# Reading a nanobody interface with an HP0495 family protein

An arginine sits on a β-strand of the target, an HP0495 family protein from Helicobacter, with a tryptophan and a glutamate close by. The binder is a nanobody that approaches this site with its three CDR loops. All structures here are computed, and every reported effect rests on a prediction rather than a measurement.

Target: MRHIEGKPNIIYPCKWEFRIIGESQERLTTIIQELVQKPYNLIIKNHSSKGRFISMHLDVEVIDETERNSIYSALSSHPEVKMVL

Starting nanobody: QVQLQESGGGLVQAGGSLKLSCTASGLNLNNYLVGWFRQIARKKREFVASIIIAFDIINYLDSVKGRFIISRDDAKNTLYLQMNSLKPEDTAVYYCAAASSGGPGDDFEGADYWGQGTQVTVSS

A model of the two together, with the target as the first chain:
């Protein structure tokens, strides 16, 4: 059991998994290619139960919290991206 | 203050069923990736099931697919895990977890919030 008062300590650099939700695999793949300017791995993981939404998992090495937040902000600001986790 | 509180664990015979609950306070589960992990003694915590509630995107550990069903009651801010056809190897402490952002690794193991766990024991 953890006795931490919130989020765990993150040791950078580390491989970070973003979960990106949208309606089109093709469009999300293109958006990620445009916005992520370093090597990454992208896996199609799940569709919603009704098939409207898709979740894609983006694994990318981040060197610090600033880079992690920059990638998050770029992805979450795109109008075709419904959510980034 | 954020809290996740599990309940519904217990002792059950193989082939039986249990339904776990996880009630959240201090956060709205709709804004999170939420789910269940389990930990067998002296082993690493193992992902069991998750849901992104706002989009109804559900993922299961392969060994529990078809037997376990994740669900929720938004009015009660509660996540459920219906566990059917239980096997002795399902014996573990089950934890509820919630993440607002991704984490290191492939399965939100670095979730922001964790419950205290509920014991599930499946006897043969």
């Amino acid at each position: 059991m953890r006795h931490i008062e919130g989020k765990p300590n993150i040791i950078y650099p580390c491989k970070w998994e973003f979960r990106i939700i949208g309606e089109s695999q093709e469009r999300l793949t293109t958006i990620i290619q445009e916005l992520v300017q370093k090597p990454y791995n992208l896996i199609i993981k799940n569709h919603s139960s009704k098939g409207r939404f898709i979740s894609m998992h983006l694994d990318v090495e981040v060197i610090d919290e600033t880079e992690r937040n920059s990638i998050y902000s770029a992805l979450s600001s795109h109008p075709e991206v419904k959510m980034v986790l | 203050q954020v809290q996740l509180q599990e309940s519904g664990g217990g002792l059950v015979q193989a082939g039986g069923s249990l339904k776990l609950s996880c009630t959240a306070s201090g956060l709205n589960l709709n804004n999170y990736l939420v789910g269940w992990f389990r930990q067998i003694a002296r082993k690493k915590r193992e992902f069991v099931a998750s849901i992104i509630i706002a989009f109804d995107i559900i993922n299961y550990l392969d060994s529990v697919k078809g037997r376990f069903i994740i669900s929720r009651d938004d009015a009660k801010n509660t996540l459920y895990l219906q566990m059917n056809s239980l096997k002795p190897e399902d014996t573990a402490v089950y934890y509820c977890a919630a993440a607002s952002s991704g984490g290191p690794g492939d399965d939100f193991e670095g979730a922001d919030y964790w419950g205290q766990g509920t014991q599930v024991t499946v006897s043969s």

Numbering runs sequentially along each chain, not by an antibody scheme. Changes are always in the binder. Each candidate is compared with the working design and replaces it only if predicted to be better.

## CDR3 and the CDR2 patch

Binder S101 grazes target W16 and L85, and G103 makes a backbone hydrogen bond with target E17. Binder D106 lies near the like-charged target E17 and D59, while D107 brushes E17 and R19. Is S101H+G103S+D106G+D107N a gain-of-affinity combination?

Prediction: No, affinity is about the same. S103 keeps the backbone bond, and binder G105 gains one with target K15. Removing the apparent repulsion brings no net benefit in this company.

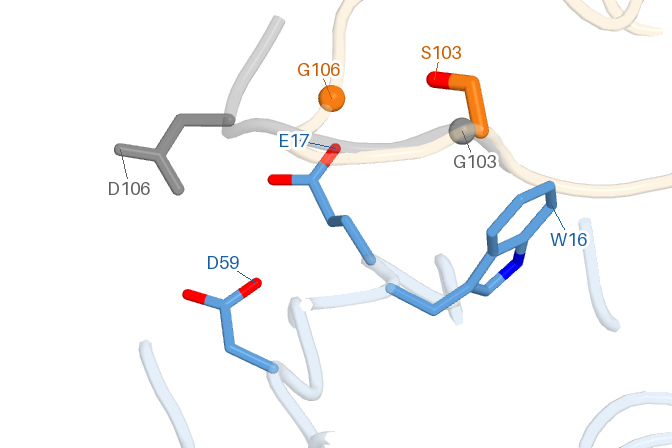
G103S and D106G near target W16, E17 and D59, with old side chains gray, new ones orange and target residues blue. These views use one predicted model apiece and draw its polar contacts as dashes; the text goes by what most predictions agree on, which may be fewer bonds.

Binder G110 only skims target P8. Is G110Y beneficial, detrimental or neutral?

Prediction: Beneficial. The tyrosine rests against P8, probably supplying the ring-on-proline contact that glycine cannot. Binder S101 also gains a hydrogen bond to target K7, and Y110 joins the working design.

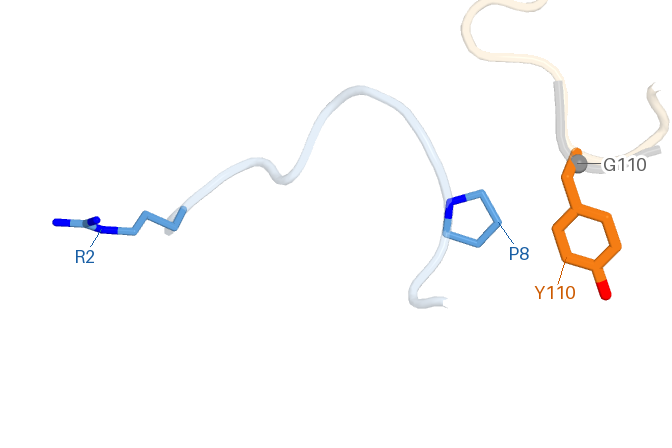
G110Y beside target R2 and P8.

Binder F55 nestles among target I21, F53, K82 and M83. How does F55G change binding?

Prediction: It erodes binding. The complex is no longer modelled with confidence, likely because this largely hydrophobic patch loses its aromatic cover.

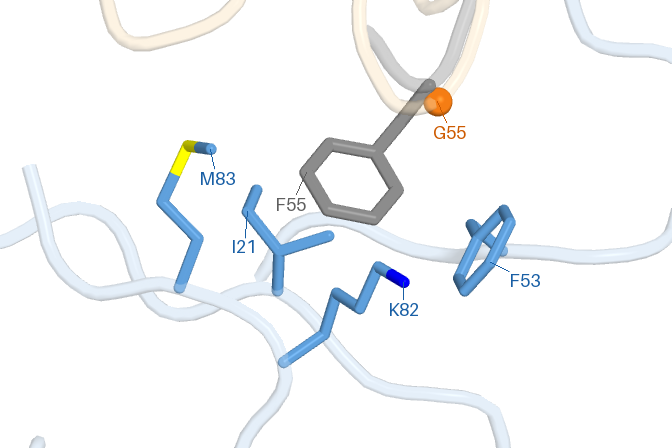
F55G with target I21, F53, K82 and M83.

Binder D106 now just brushes target E17 and R19. Would D106N hurt how the binder sticks?

Prediction: No, likely no real effect. The asparagine stays at the fringe of target E17 and D59, suggesting that charge matters little here.

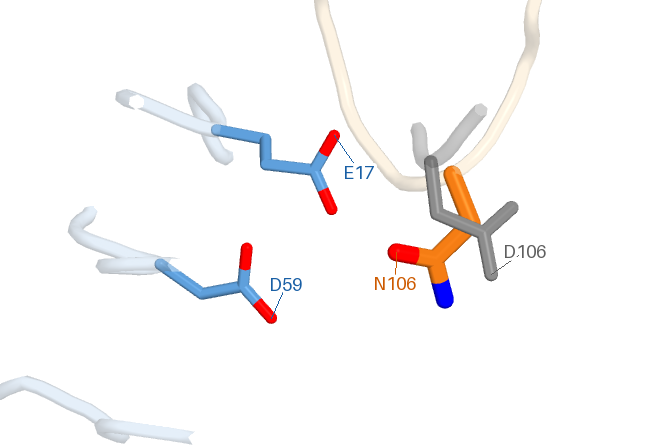
D106N near target E17 and D59.

Binder G103 hydrogen-bonds to target E17, backbone to backbone. Does G103I raise affinity?

Prediction: No, it reduces affinity sharply. No reliable binding arrangement emerges. A bulky, branched side chain may not fit where the backbones come so close.

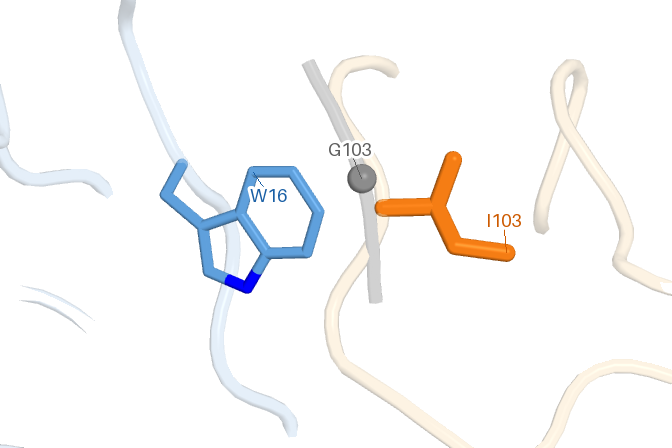
G103I beside target W16.

Binder I52 leans on target I21 and L85, D56 hydrogen-bonds to S49, G103 pairs with E17, and P104 lies against W16. Which label suits I52L+D56Y+G103L+P104A: beneficial, detrimental or neutral?

Prediction: Strongly detrimental. The binder's placement becomes uncertain. Bulk at 103 is again a suspect, but the changes cannot be judged separately.

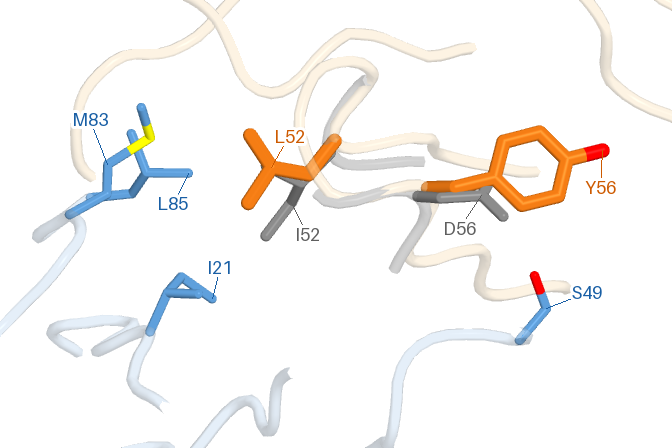
I52L and D56Y with target I21, S49, M83 and L85.

## Around target R19 and E17

Binder L33, in CDR1, lies against target R19. What does L33E do to binding?

Prediction: It boosts binding. The glutamate keeps that contact and adds a salt bridge, so the arginine seems to prefer an acidic partner. Binder I58 also gains a backbone hydrogen bond to target N46. E33 enters the working design.

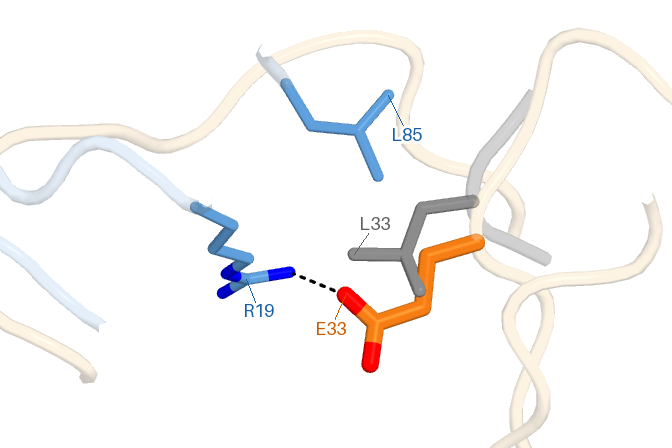
L33E with target R19 and L85.

Binder E33 pairs with target R19, and I57 fits among target I21, N46, H47, S48, F53 and S55. Binder Y110 covers target P8, and Y113 grazes I4. Would E33R+I57F+Y110Q+Y113L hurt binding?

Prediction: Yes, badly. The modelled complex is unreliable. Facing arginine with arginine and removing the ring from P8 are plausible causes, though neither is isolated.

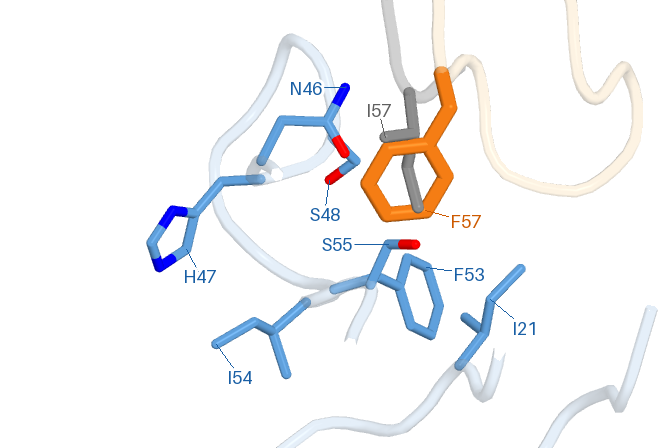
I57F among target I21, N46, H47, S48, F53, I54 and S55.

Binder G103 still holds its backbone bond with target E17. Is G103S alone a gain-of-affinity substitution?

Prediction: No, it reduces affinity. The bond survives and binder Y110 even reaches target I10, so the contacts do not explain the loss.

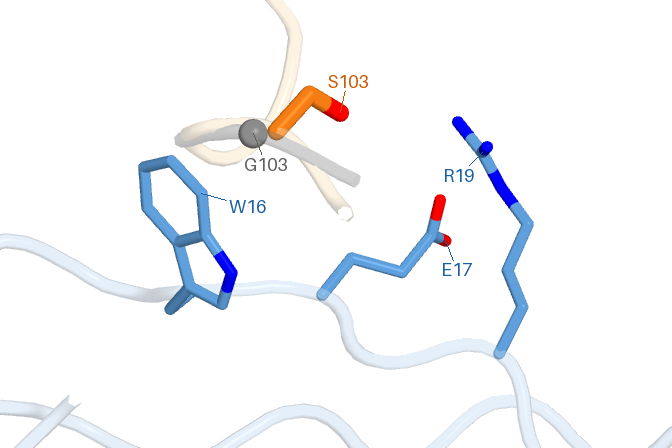
G103S near target W16, E17 and R19.

## The K7 loop and the strand edges

Binder D112 forms a salt bridge with target K7 in the working design. Would you call D112P beneficial, detrimental or neutral?

Prediction: Detrimental. The proline merely skims target H3 and I4, and binder S101 also lets go of K7. Losing these polar links is the likely cost.

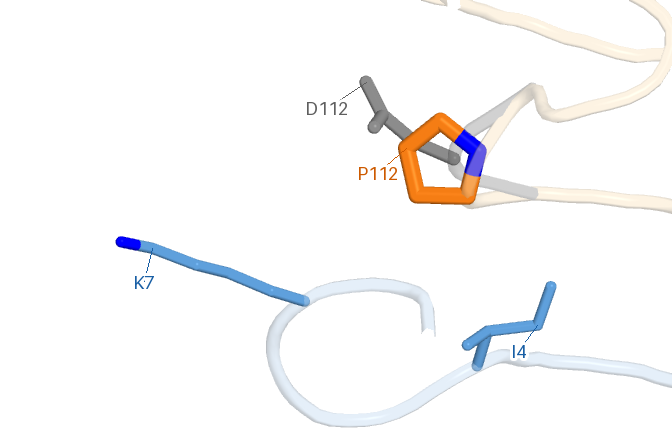
D112P near target I4 and K7.

Binder I57 occupies its niche by target I21 and F53, S101 hydrogen-bonds to K7, G105 pairs with the K15 backbone, and D106 brushes E17. How does I57Y+S101Q+G105K+D106N affect binding?

Prediction: It erodes binding severely. New bonds do appear: Y57 to the target H47 backbone, Q101 to W16, and a salt bridge from K105 to D59. But the binder shifts, Y57 leaves I21 and F53, and binder I58 and P104 lose target N46 and C14. The new bonds apparently cannot make up for the disturbed fit.

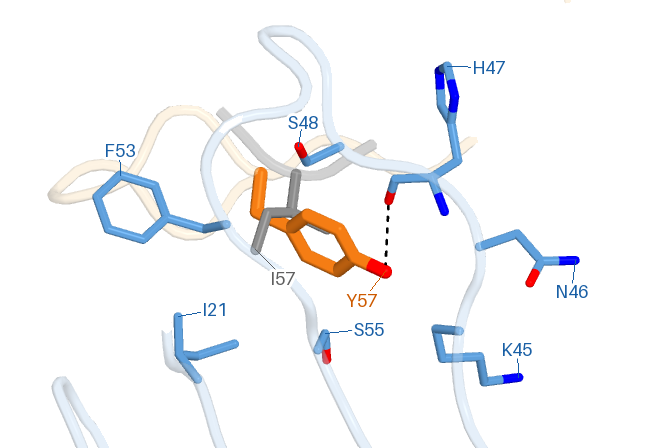
I57Y with target I21, K45, N46, H47, S48, F53 and S55.

Binder S100 makes only glancing contact with target L85. Would S100R weaken the binder's hold?

Prediction: Yes, it should. The arginine finds no new partner, and binder D112 loses its salt bridge with target K7. The added positive charge may compete for D112 or disturb the loop.

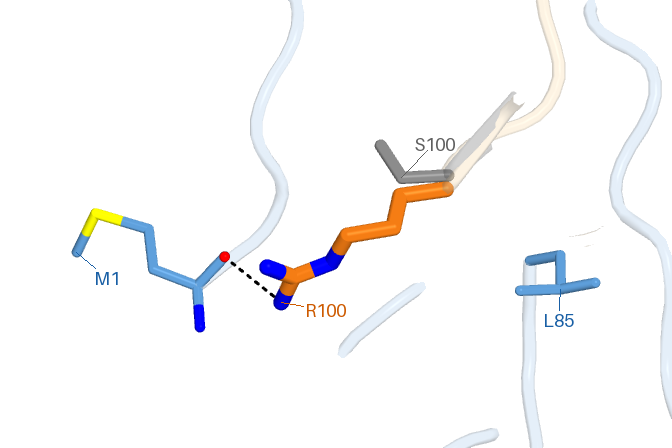
S100R near target M1 and L85.

Binder N31 and S100 both graze target L85, G103 bonds to E17, and D112 pairs with K7. Does N31L+S100G+G103Y+D112T improve affinity?

Prediction: No, affinity falls steeply. L31 and G100 remain marginal, Y103 loses the backbone bond, and both polar links to target K7 disappear. This fits the earlier losses at 103 and 112 without singling out either.

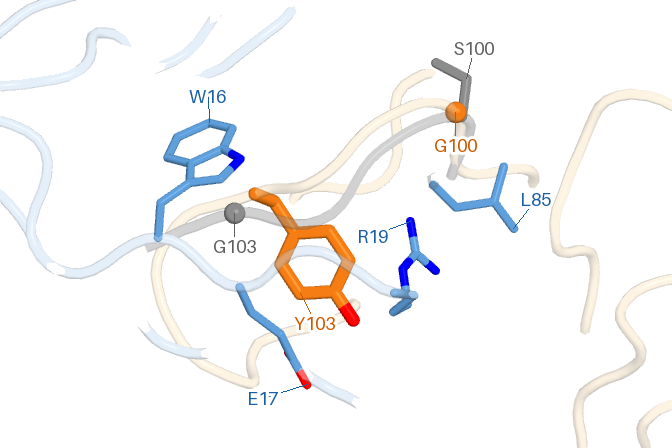
G103Y and S100G near target W16, E17, R19 and L85.

## The CDR2 rim and the body of CDR3

Binder A54 sits at the edge of target M83. Is A54F beneficial, detrimental or neutral?

Prediction: Neutral. The new ring finds no lasting contact, so it probably points away from the interface. Binder F108 settles against target R19 without a net gain.

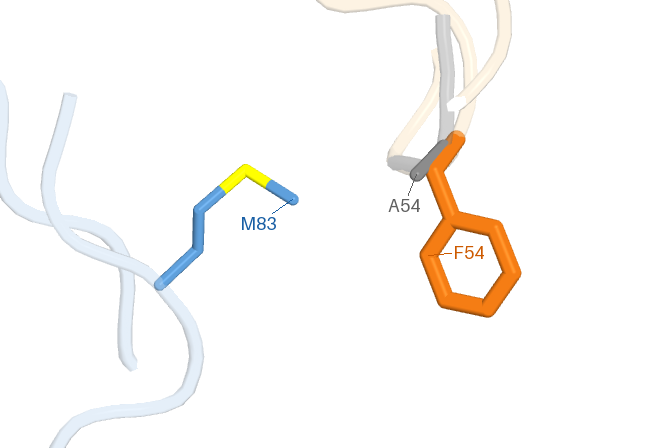
A54F near target M83.

Binder S101 hydrogen-bonds to target K7. How does S101G alter binding?

Prediction: It weakens binding. The glycine only brushes target R19 and L85, and binder P104 leaves target C14, although Q116 reaches target R2. The lost hydroxyl or a looser loop could be responsible.

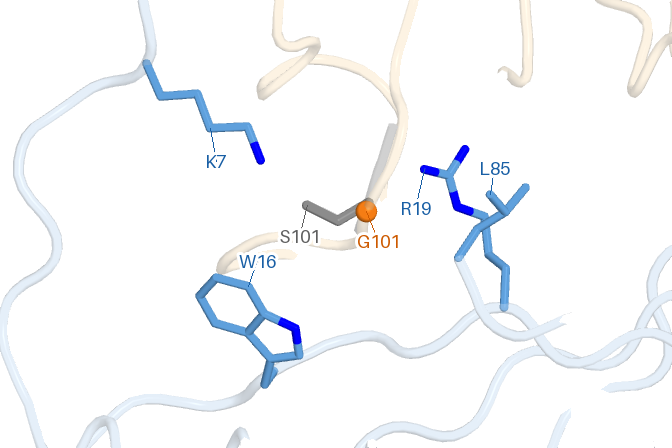
S101G with target K7, W16, R19 and L85.

Binder A99 has no lasting target contact, G103 bonds to target E17, D106 brushes E17, and F108 grazes R19. Would A99D+G103S+D106G+F108W hurt binding?

Prediction: No, it should help greatly. D99 forms a salt bridge with target R19, which keeps its bridge to binder E33 despite less close packing. S103 retains the backbone bond, G106 and W108 stay peripheral, and binder Y110 reaches target I10, while S101 releases K7.

The new salt bridge is an attractive explanation, but A99D is never tried alone. G103S, unfavorable by itself, is evidently tolerated here. All four changes enter the working design.

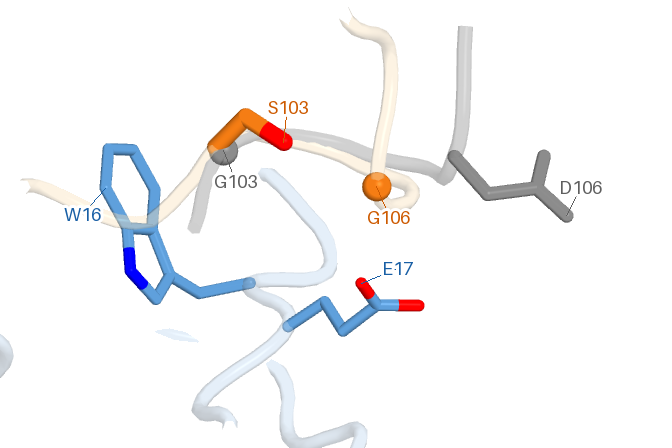
G103S and D106G beside target W16 and E17.

## What this target wants

The best design carries L33E+A99D+G103S+D106G+F108W+G110Y. It is predicted to bind far better than the starting nanobody, with a confidently modelled interface.

Final nanobody: QVQLQESGGGLVQAGGSLKLSCTASGLNLNNYEVGWFRQIARKKREFVASIIIAFDIINYLDSVKGRFIISRDDAKNTLYLQMNSLKPEDTAVYYCAADSSGSPGGDWEYADYWGQGTQVTVSS

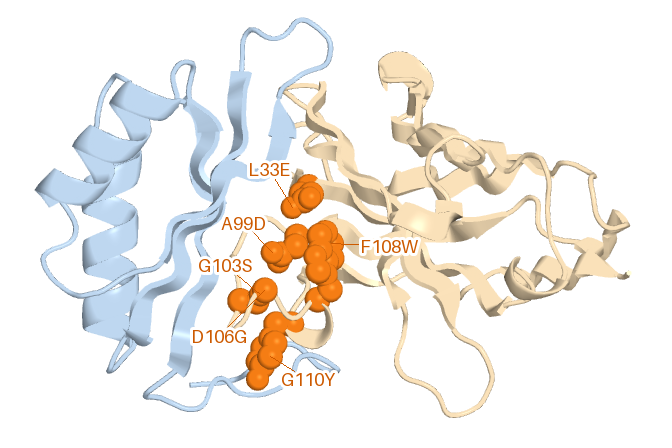
The whole final complex, target pale blue and binder pale orange, with side chains that differ from the start as orange spheres.

The predictions favor acidic partners for the target's positive charges: binder E33, and probably D99, for R19, and D112 for K7. They favor aromatic rings at binder 110, against target P8 and I10, and at 55, over the patch around I21 and F53. Binder I52 and I57 flank that patch, while D56 and I58 hydrogen-bond to target S49 and N46, though none of these four is varied alone.

In CDR3, binder 103 and 105 pair with the target backbone at E17 and K15, with P104 against C14 and W16. Position 103 should stay small: glycine, or serine in the right surroundings. Binder 54 and 106 appear more forgiving.

The predictions argue against bulk at 103, arginine at 100, proline at 112, and glycine at 55 or 101. Larger rings at 57 and a positive charge at 33 are also suspect, although they appear only in combinations.